The target was a YgjP-like metallopeptidase domain-containing protein.

Target sequence: MKKSATPDWEPLEETVPFDLFKAEVQAWAQRLEVTPHEIHLRPMKRKWASCSSRGRLTFDTELLRQPAEFRREVIVHELLHLKVPNHGPLFKALLRAYLASDS

Starting nanobody binder, numbered sequentially along the chain: QVQLVESGGGLVQAGGSLRLSCAASRSMLFLNRVGWYRQAPGKQRELVADITKKLVTNYADSVKGRFTIARDNAKNTAYLQMNSLKPEDTAVYYCNAEDYLEGGKELWGQGTQVTVSS

The two are predicted to dock like this:
């Protein structure tokens, strides 16, 4: 018997709520000791996320439907741009350290 | 550095089929786009097909209806199924991708030869 009005087979019920996602971003920001200026969620055609020079983070809405570990790596990657703007060896080393420590 | 490794090329008769594979050394989820280009002798490299992270496909007019691109994130592999091959499809086929983690850097494989005999 089907539950009334519950969209249990639609992607939205399996999608992480934006408030939970934003809390996750802010928790990682605290761990990385950075402060994003703004956090936005928008459809993005080419990238999973971006970080502006003013510290605005924008994430693709499809990210909320991806596995948690993938989401975590994207979040840490974008937040790390607030410390290290370029994809050099330092950026990559820090990214791996934070993801491995899960701290 | 992310590597793209092609396989599945070879010699085939006209009307035959081949399936090319492109294995990525990192999760396919991080590739904004993955696809195939080809280059025949004396010609410019041309897009054959690509597929985005949202699974939107794009095909060159010359291959529509004959070629199918897919990506399998669980196996970190993209596939190009090539059916009804023609001598004009003879070329070196290159896997190509755009890597989100490297700031959208374009990646290329080393190429695999496809030869279609009459």
């Amino acid at each position: 018997m089907k539950k009334s009005a519950t969209p249990d087979w639609e992607p939205l019920e399996e999608t992480v709520p934006f408030d939970l996602f934003k809390a996750e971003v802010q928790a990682w920001a605290q761990r990385l000791e950075v402060t994003p200026h703004e956090i936005h969620l928008r459809p993005m055609k080419r990238k999973w996320a971006s970080c502006s020079s003013r510290g605005r983070l924008t994430f693709d809405t499809e990210l909320l439907r991806q596995p948690a570990e993938f989401r975590r790596e994207v979040i840490v990657h974008e937040l790390l741009h607030l410390k290290v703007p370029n994809h050099g060896p330092l950026f990559k080393a820090l990214l791996r350290a934070y993801l491995a420590s899960d701290s | 550095q992310v590597q793209l490794v092609e396989s599945g090329g070879g010699l085939v008769q006209a009307g035959g089929s081949l399936r090319l594979s492109c294995a990525a050394s990192r999760s396919m989820l991080f590739l904004n786009r993955v696809g195939w280009y080809r280059q025949a002798p004396g010609k410019q490299r041309e897009l054959v097909a690509d597929i985005t992270k949202k699974l939107v496909t794009n095909y060159a007019d010359s291959v529509k209806g004959r070629f199918t691109i897919a990506r399998d994130n669980a196996k970190n592999t993209a596939y190009l199924q090539m059916n009804s091959l023609k001598p004009e499809d003879t070329a070196v086929y290159y896997c190509n991708a755009e890597d989100y983690l490297e700031g959208g850097k374009e990646l290329w494989g080393q190429g695999t030869q496809v030869t279609v005999s009459s």

All structures and outcomes here came from comparing computed predictions of the interface, and none was measured.

## Tyrosine 100 to threonine

The variant with tyrosine 100 changed to threonine, in the binder's CDR3 loop, was predicted to bind worse than the starting sequence. Tyr100 had rested against the target's Trp48, Ala49, Val74 and His77 and hydrogen-bonded to His77 and Glu78. Threonine is probably too small to span that surface, although the variant could not be placed reliably.

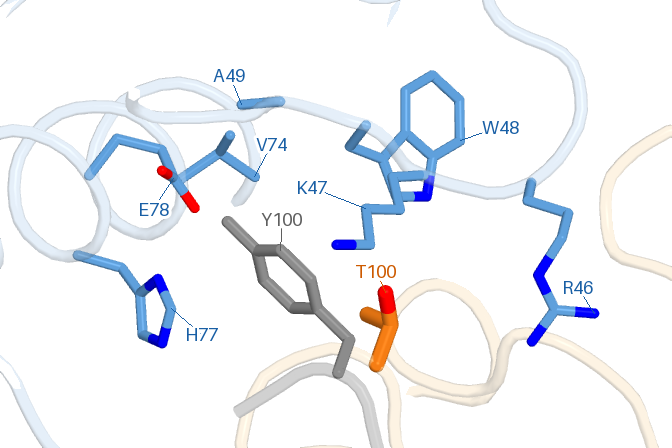
Tyrosine 100 (gray) to threonine (orange), with target residues in blue, including Trp48, His77 and Glu78. These views use one predicted model apiece and draw its polar contacts as dashes; the text counts only contacts that most of the models share.

## Phenylalanine 30 to valine

With phenylalanine 30 changed to valine in CDR1, the binder was expected to stick about as well as the parent sequence, the best design so far. Valine kept the contact with the target's Phe70 and gave up the one with Glu73, apparently at little cost. Phe30 stayed.

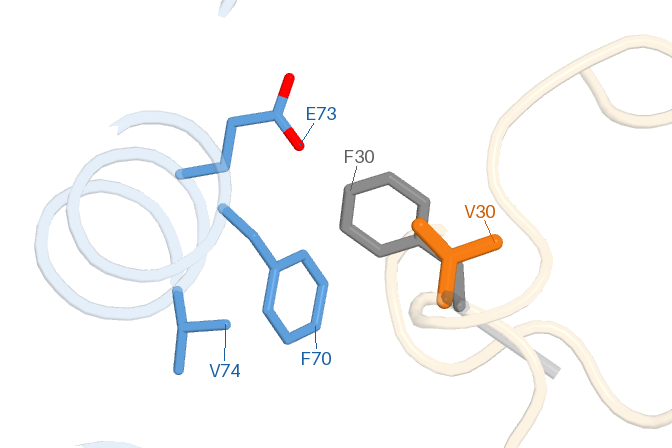
Phenylalanine 30 to valine, beside the target's Phe70, Glu73 and Val74.

## Leucine 101 to valine

Once leucine 101 in CDR3 was changed to valine, the predicted interaction weakened. Leu101 had leaned on the target's His77, with backbone hydrogen bonds to His77 and His87. Valine branches closer to the backbone and may have disturbed this arrangement, but the modelled complex was too uncertain to tell.

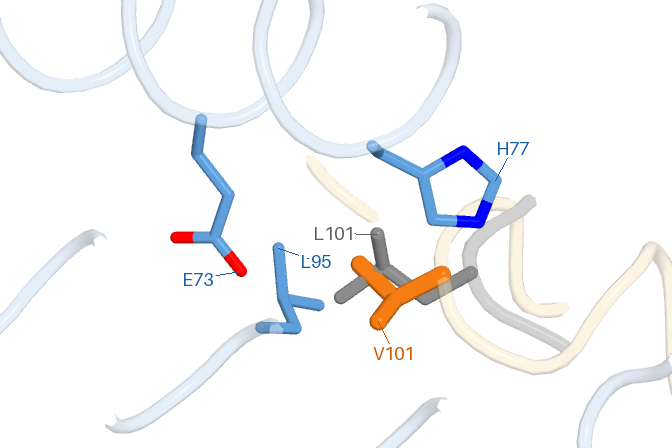
Leucine 101 to valine, with the target's Glu73, His77 and Leu95.

## Lysine 54 to arginine, leucine 101 to methionine

When lysine 54 in CDR2 was changed to arginine and leucine 101 to methionine, predicted binding was better. Arg54 kept lysine's salt bridge with the target's Asp60 and its contact with Glu62, while adding packing against Pro43 and hydrogen bonds to Thr61 and the Met44 backbone. Met101 still touched the target's His77 but lacked leucine's backbone hydrogen bonds.

Arginine's extra contacts offer a plausible explanation, though the two effects could not be separated. Both replacements entered the parent sequence.

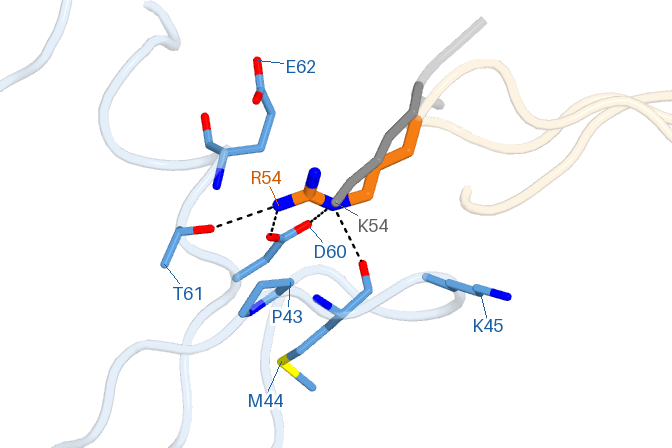
Lysine 54 to arginine, with the target's Pro43, Met44, Asp60, Thr61 and Glu62.

## Arginine 54 to lysine, lysine 105 to glutamate

The variant combining arginine 54 to lysine with lysine 105 to glutamate bound worse in the predictions. Lys54 paired with the target's Asp60 and touched Lys45, but lost the contacts with Pro43, Met44, Thr61 and Glu62. Binder position 105, in CDR3, had no consistent partner before or after. This fitted an advantage for Arg54, although the charge reversal at 105 may also have mattered.

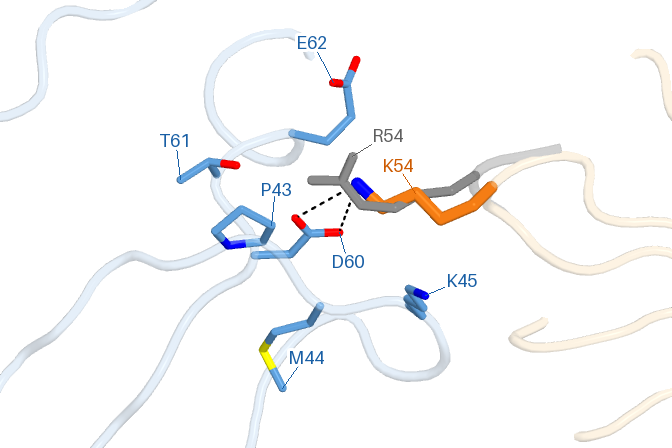
Arginine 54 to lysine, near the target's Met44, Lys45, Asp60 and Thr61.

## Arginine 26 to leucine, lysine 53 to leucine

The binder bearing arginine 26 to leucine and lysine 53 to leucine was predicted to stick far worse than the parent sequence. Arg26 in CDR1 had formed a salt bridge with the target's Glu73. Lys53 in CDR2 had formed another with the target's Asp60, while hydrogen-bonding to the Met44 and Lys47 backbones and lying against Lys47 and Trp48. Leucine's side chain can supply neither charge nor hydrogen bonds, and no dependable binding arrangement emerged.

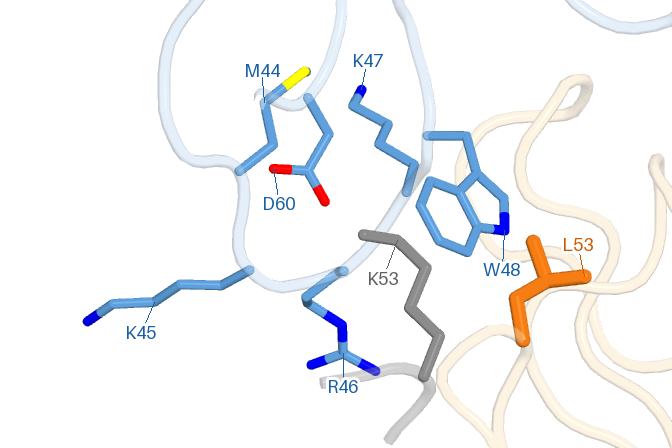
Lysine 53 to leucine, with the target's Met44, Lys47, Trp48 and Asp60.

## Glutamate 98 to phenylalanine

After glutamate 98 in CDR3 was changed to phenylalanine, the modelled interaction weakened. Glu98 had only grazed the target's Arg46, and phenylalanine found no lasting partner. Such sparse contacts explain little, but a negative charge may have been useful near the target's positive run of Lys45, Arg46 and Lys47.

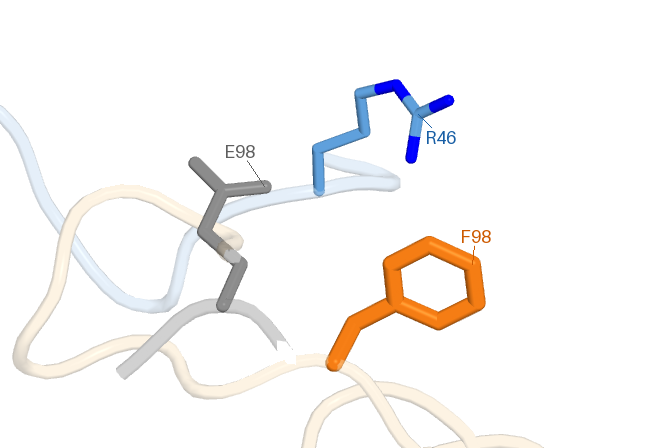
Glutamate 98 to phenylalanine, near the target's Arg46.

## Threonine 52 to glutamine

With threonine 52 in CDR2 changed to glutamine, binding was expected to be comparable. Threonine had brushed the target's Lys45, and the longer glutamine brushed both Lys45 and Arg46. Neither engaged that loop firmly, and the parent sequence kept Thr52.

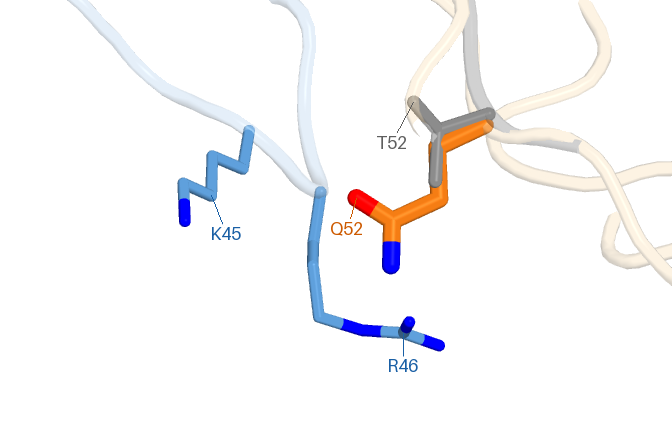
Threonine 52 to glutamine, near the target's Lys45 and Arg46.

## Asparagine 32 to lysine, tyrosine 100 to methionine

The variant pairing asparagine 32 to lysine with tyrosine 100 to methionine was predicted to bind far worse. Asn32 in CDR1 had sat against the target's Arg46 and hydrogen-bonded to its backbone, so lysine may have brought like charges together. Methionine removed the ring that met the target's Trp48, Val74 and His77, along with the hydrogen bonds to His77 and Glu78. Either replacement could have done the damage, and the new contacts were too uncertain to interpret.

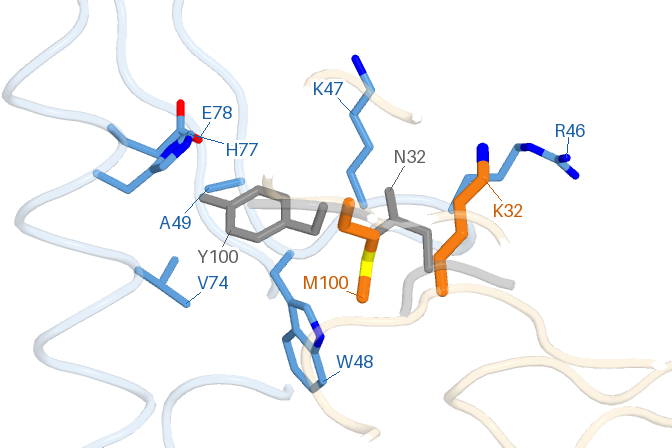
Tyrosine 100 to methionine and asparagine 32 to lysine, with the target's Arg46, Trp48, His77 and Glu78.

## Lysine 53 to leucine

Bearing lysine 53 to leucine alone, the binder was expected to stick worse than the parent sequence. Leucine preserved the packing against the target's Lys47 and Trp48 but lost the Asp60 salt bridge and both hydrogen bonds to the target's backbone, so packing alone seemed insufficient. The drop was smaller than when Arg26 was also replaced, suggesting that losing Arg26 had carried its own cost.

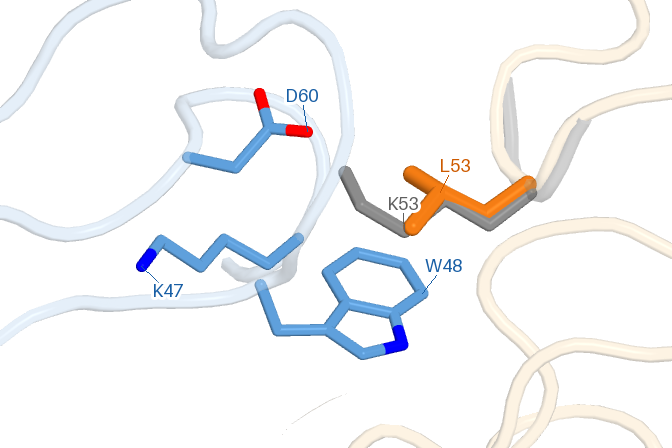
Lysine 53 to leucine, with the old binder laid onto the new pose beside the target's Lys47, Trp48 and Asp60.

## Lysine 53 to arginine

Once lysine 53 was changed to arginine, the computed interaction strengthened. Arg53 retained the salt bridge with the target's Asp60 and the packing against Trp48, and it hydrogen-bonded to the backbone of Arg46 as well as Met44 and Lys47. Its broad guanidinium group probably suited this loop because it can donate hydrogen bonds in several directions.

Elsewhere, the binder's Met101 gained a backbone hydrogen bond to the target's His77, while Arg54 let go of the target's Pro43 and Thr61. Arg53 was carried forward.

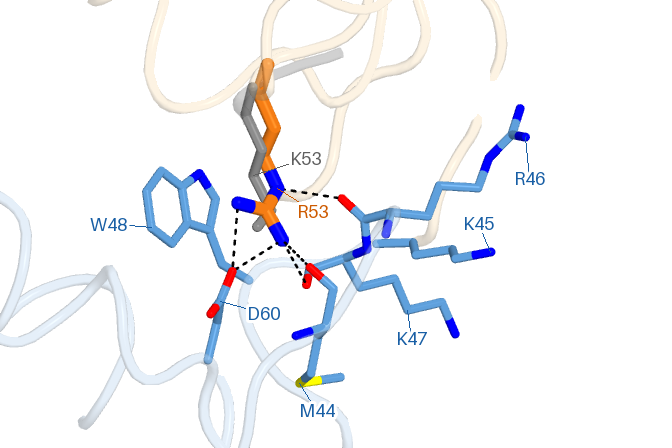
Lysine 53 to arginine, with the target's Met44, Arg46, Lys47, Trp48 and Asp60.

## Leucine 29 to phenylalanine, arginine 53 to methionine

When leucine 29 in CDR1 was changed to phenylalanine and arginine 53 to methionine, predicted binding was far poorer. Phe29 reproduced leucine's contact with the target's Phe70 and its backbone hydrogen bond to Trp48. Met53 lay against the target's Lys47, Trp48 and Asp60 without any of arginine's polar bonds, making it the likelier cause, though it was not tested alone.

Despite some new contacts elsewhere, the binder also lost the salt bridges from Arg26 and Glu98 to the target's Glu73 and Arg46, respectively.

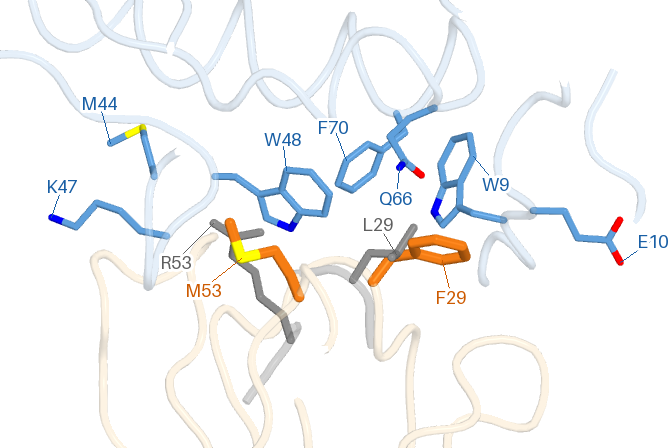
Arginine 53 to methionine and leucine 29 to phenylalanine, with the target's Met44, Lys47, Trp48 and Phe70.

## Arginine 53 to lysine, methionine 101 to leucine

The variant returning arginine 53 to lysine and methionine 101 to leucine was predicted to bind worse. Leu101 matched methionine's contacts with the target's Glu73 and His77, whereas Lys53 lost the hydrogen bond to the target's Arg46 backbone. The binder's Asn32 and Arg54 regained hydrogen bonds, apparently without compensating. The result agreed with a preference for Arg53 but left the effect of Leu101 unresolved.

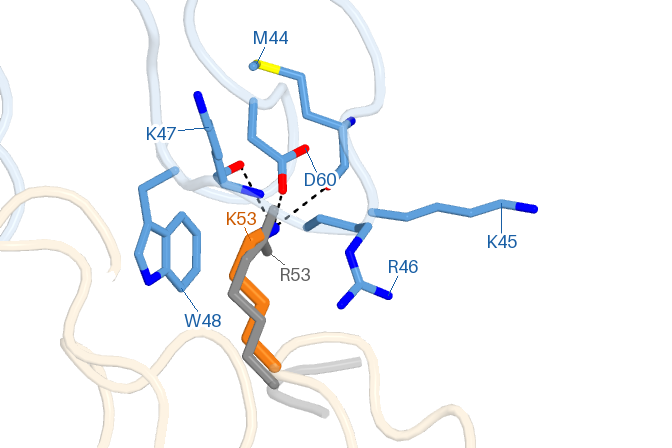
Arginine 53 to lysine, with the target's Met44, Arg46, Lys47 and Asp60.

## Asparagine 32 to tyrosine

The binder bearing asparagine 32 to tyrosine stuck far worse than the parent sequence in the predictions. Tyrosine kept the contact with the target's Arg46 and added Lys47, while the binder's Met101 lost its backbone hydrogen bond to the target's His77. These changes hardly explain so large a drop, although the bulky ring may have shifted how the binder sat.

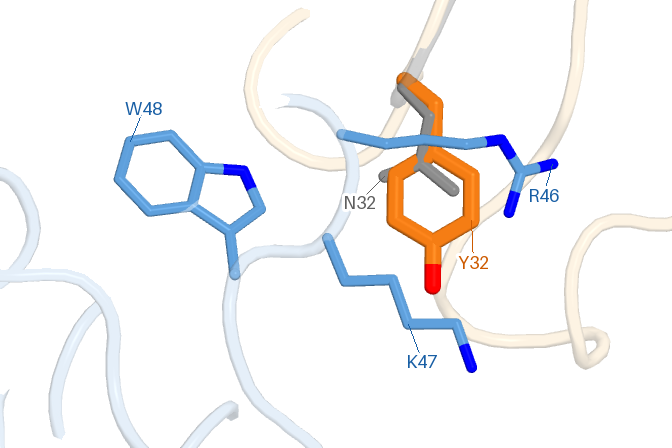
Asparagine 32 to tyrosine, beside the target's Arg46, Lys47 and Trp48.

## Phenylalanine 30 to serine, arginine 53 to aspartate

Once phenylalanine 30 was changed to serine and arginine 53 to aspartate, the predicted interaction weakened sharply, leaving no trustworthy pose. Serine removed the ring that had met the target's Phe70 and Glu73. Aspartate put a negative charge where arginine had paired with the target's Asp60. Lost packing and repulsion could both have contributed.

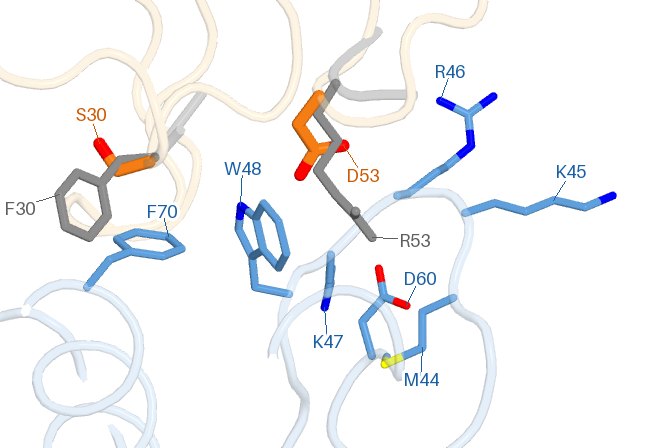
Arginine 53 to aspartate and phenylalanine 30 to serine, with the target's Trp48, Asp60 and Phe70.

## Asparagine 32 to leucine

With asparagine 32 changed to leucine, binding was expected to be better. Leucine rested against the target's Arg46, as asparagine had. Elsewhere, the binder's Arg54 picked up the target's Lys45, and Tyr100 lost its hydrogen bond to the target's His77. The contacts gave no clear reason for the gain, but a medium-sized nonpolar side chain may fit the hydrocarbon stem of Arg46 better than an amide or a large ring. Leu32 joined the parent sequence.

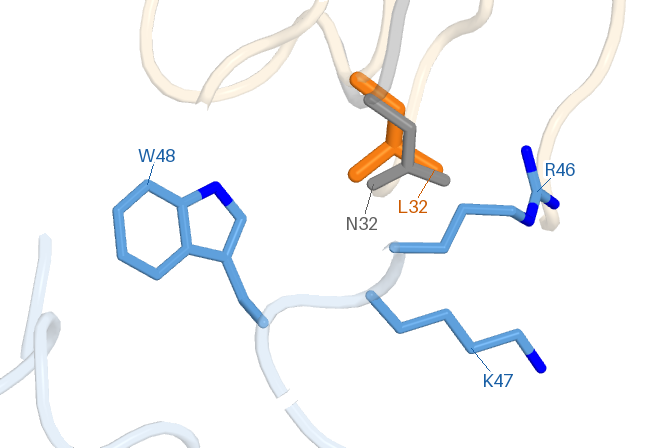
Asparagine 32 to leucine, beside the target's Arg46, Lys47 and Trp48.

## Phenylalanine 30 to tryptophan, tyrosine 100 to phenylalanine

The variant combining phenylalanine 30 to tryptophan with tyrosine 100 to phenylalanine was predicted to bind better. Trp30 kept the target's Phe70 and Glu73, extended to Val74 and His77, and added a hydrogen bond to Glu73. Phe100, lacking a hydroxyl, lost the bond to the target's Glu78 and left Val74 and His77, settling against Lys47, Trp48 and Ala49.

Tryptophan thus covered surface that tyrosine had held, so the replacements may have complemented each other. Both were kept, even though the binder's Arg26 lost its salt bridge to the target's Glu73 and Met101 stopped packing against the target's His77.

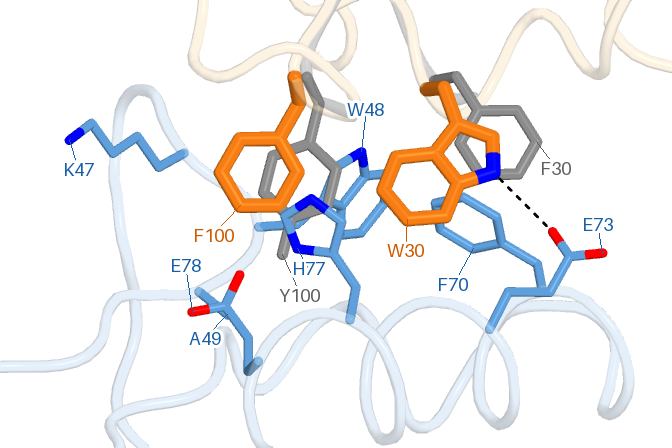
Tyrosine 100 to phenylalanine and phenylalanine 30 to tryptophan, with the target's Trp48, Phe70, Glu73 and His77.

## What this target wants from a binder

That last variant was the best overall, with a confidently modelled interface and far better predicted binding than the start. It carried Trp30, Leu32, Arg53, Arg54, Phe100 and Met101.

Final sequence: QVQLVESGGGLVQAGGSLRLSCAASRSMLWLLRVGWYRQAPGKQRELVADITRRLVTNYADSVKGRFTIARDNAKNTAYLQMNSLKPEDTAVYYCNAEDFMEGGKELWGQGTQVTVSS

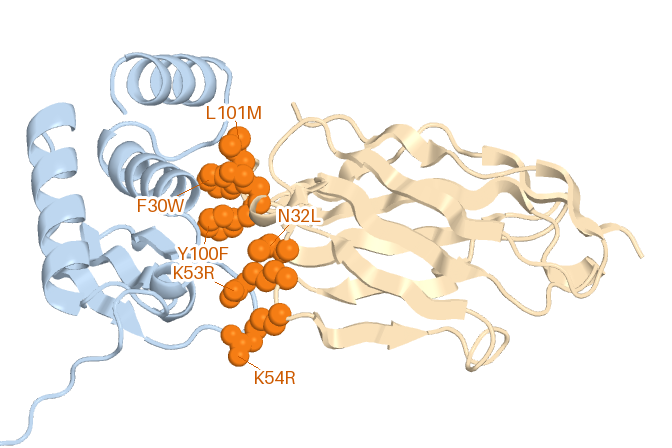
The whole final complex, with the target in pale blue, the binder in pale orange and side chains that differ from the start as orange spheres.

The predictions favored arginine at binder position 53, where it could pair with the target's Asp60 and hydrogen-bond to the backbone of Met44, Arg46 and Lys47. They also favored leucine at 32, against the target's Arg46. Arginine seemed preferable at 54, although that evidence came only from paired replacements.

Aromatic side chains at 30 and 100, best as tryptophan and phenylalanine together, covered the target's Trp48 and its helical surface from Phe70 to His77. Around them, the binder's Leu29 and Met101 made backbone hydrogen bonds to the target's Trp48 and His77, and its acidic Glu98 and Glu102 paired with the target's Arg46 and Lys92.

The predictions argued against neutral or acidic side chains at 53, tyrosine at 32, phenylalanine at 98, valine at 101 and removing the ring at 100. Overall, they favored a binder that met the target's charges and exposed backbone with matching polar groups while keeping broad aromatic packing alongside.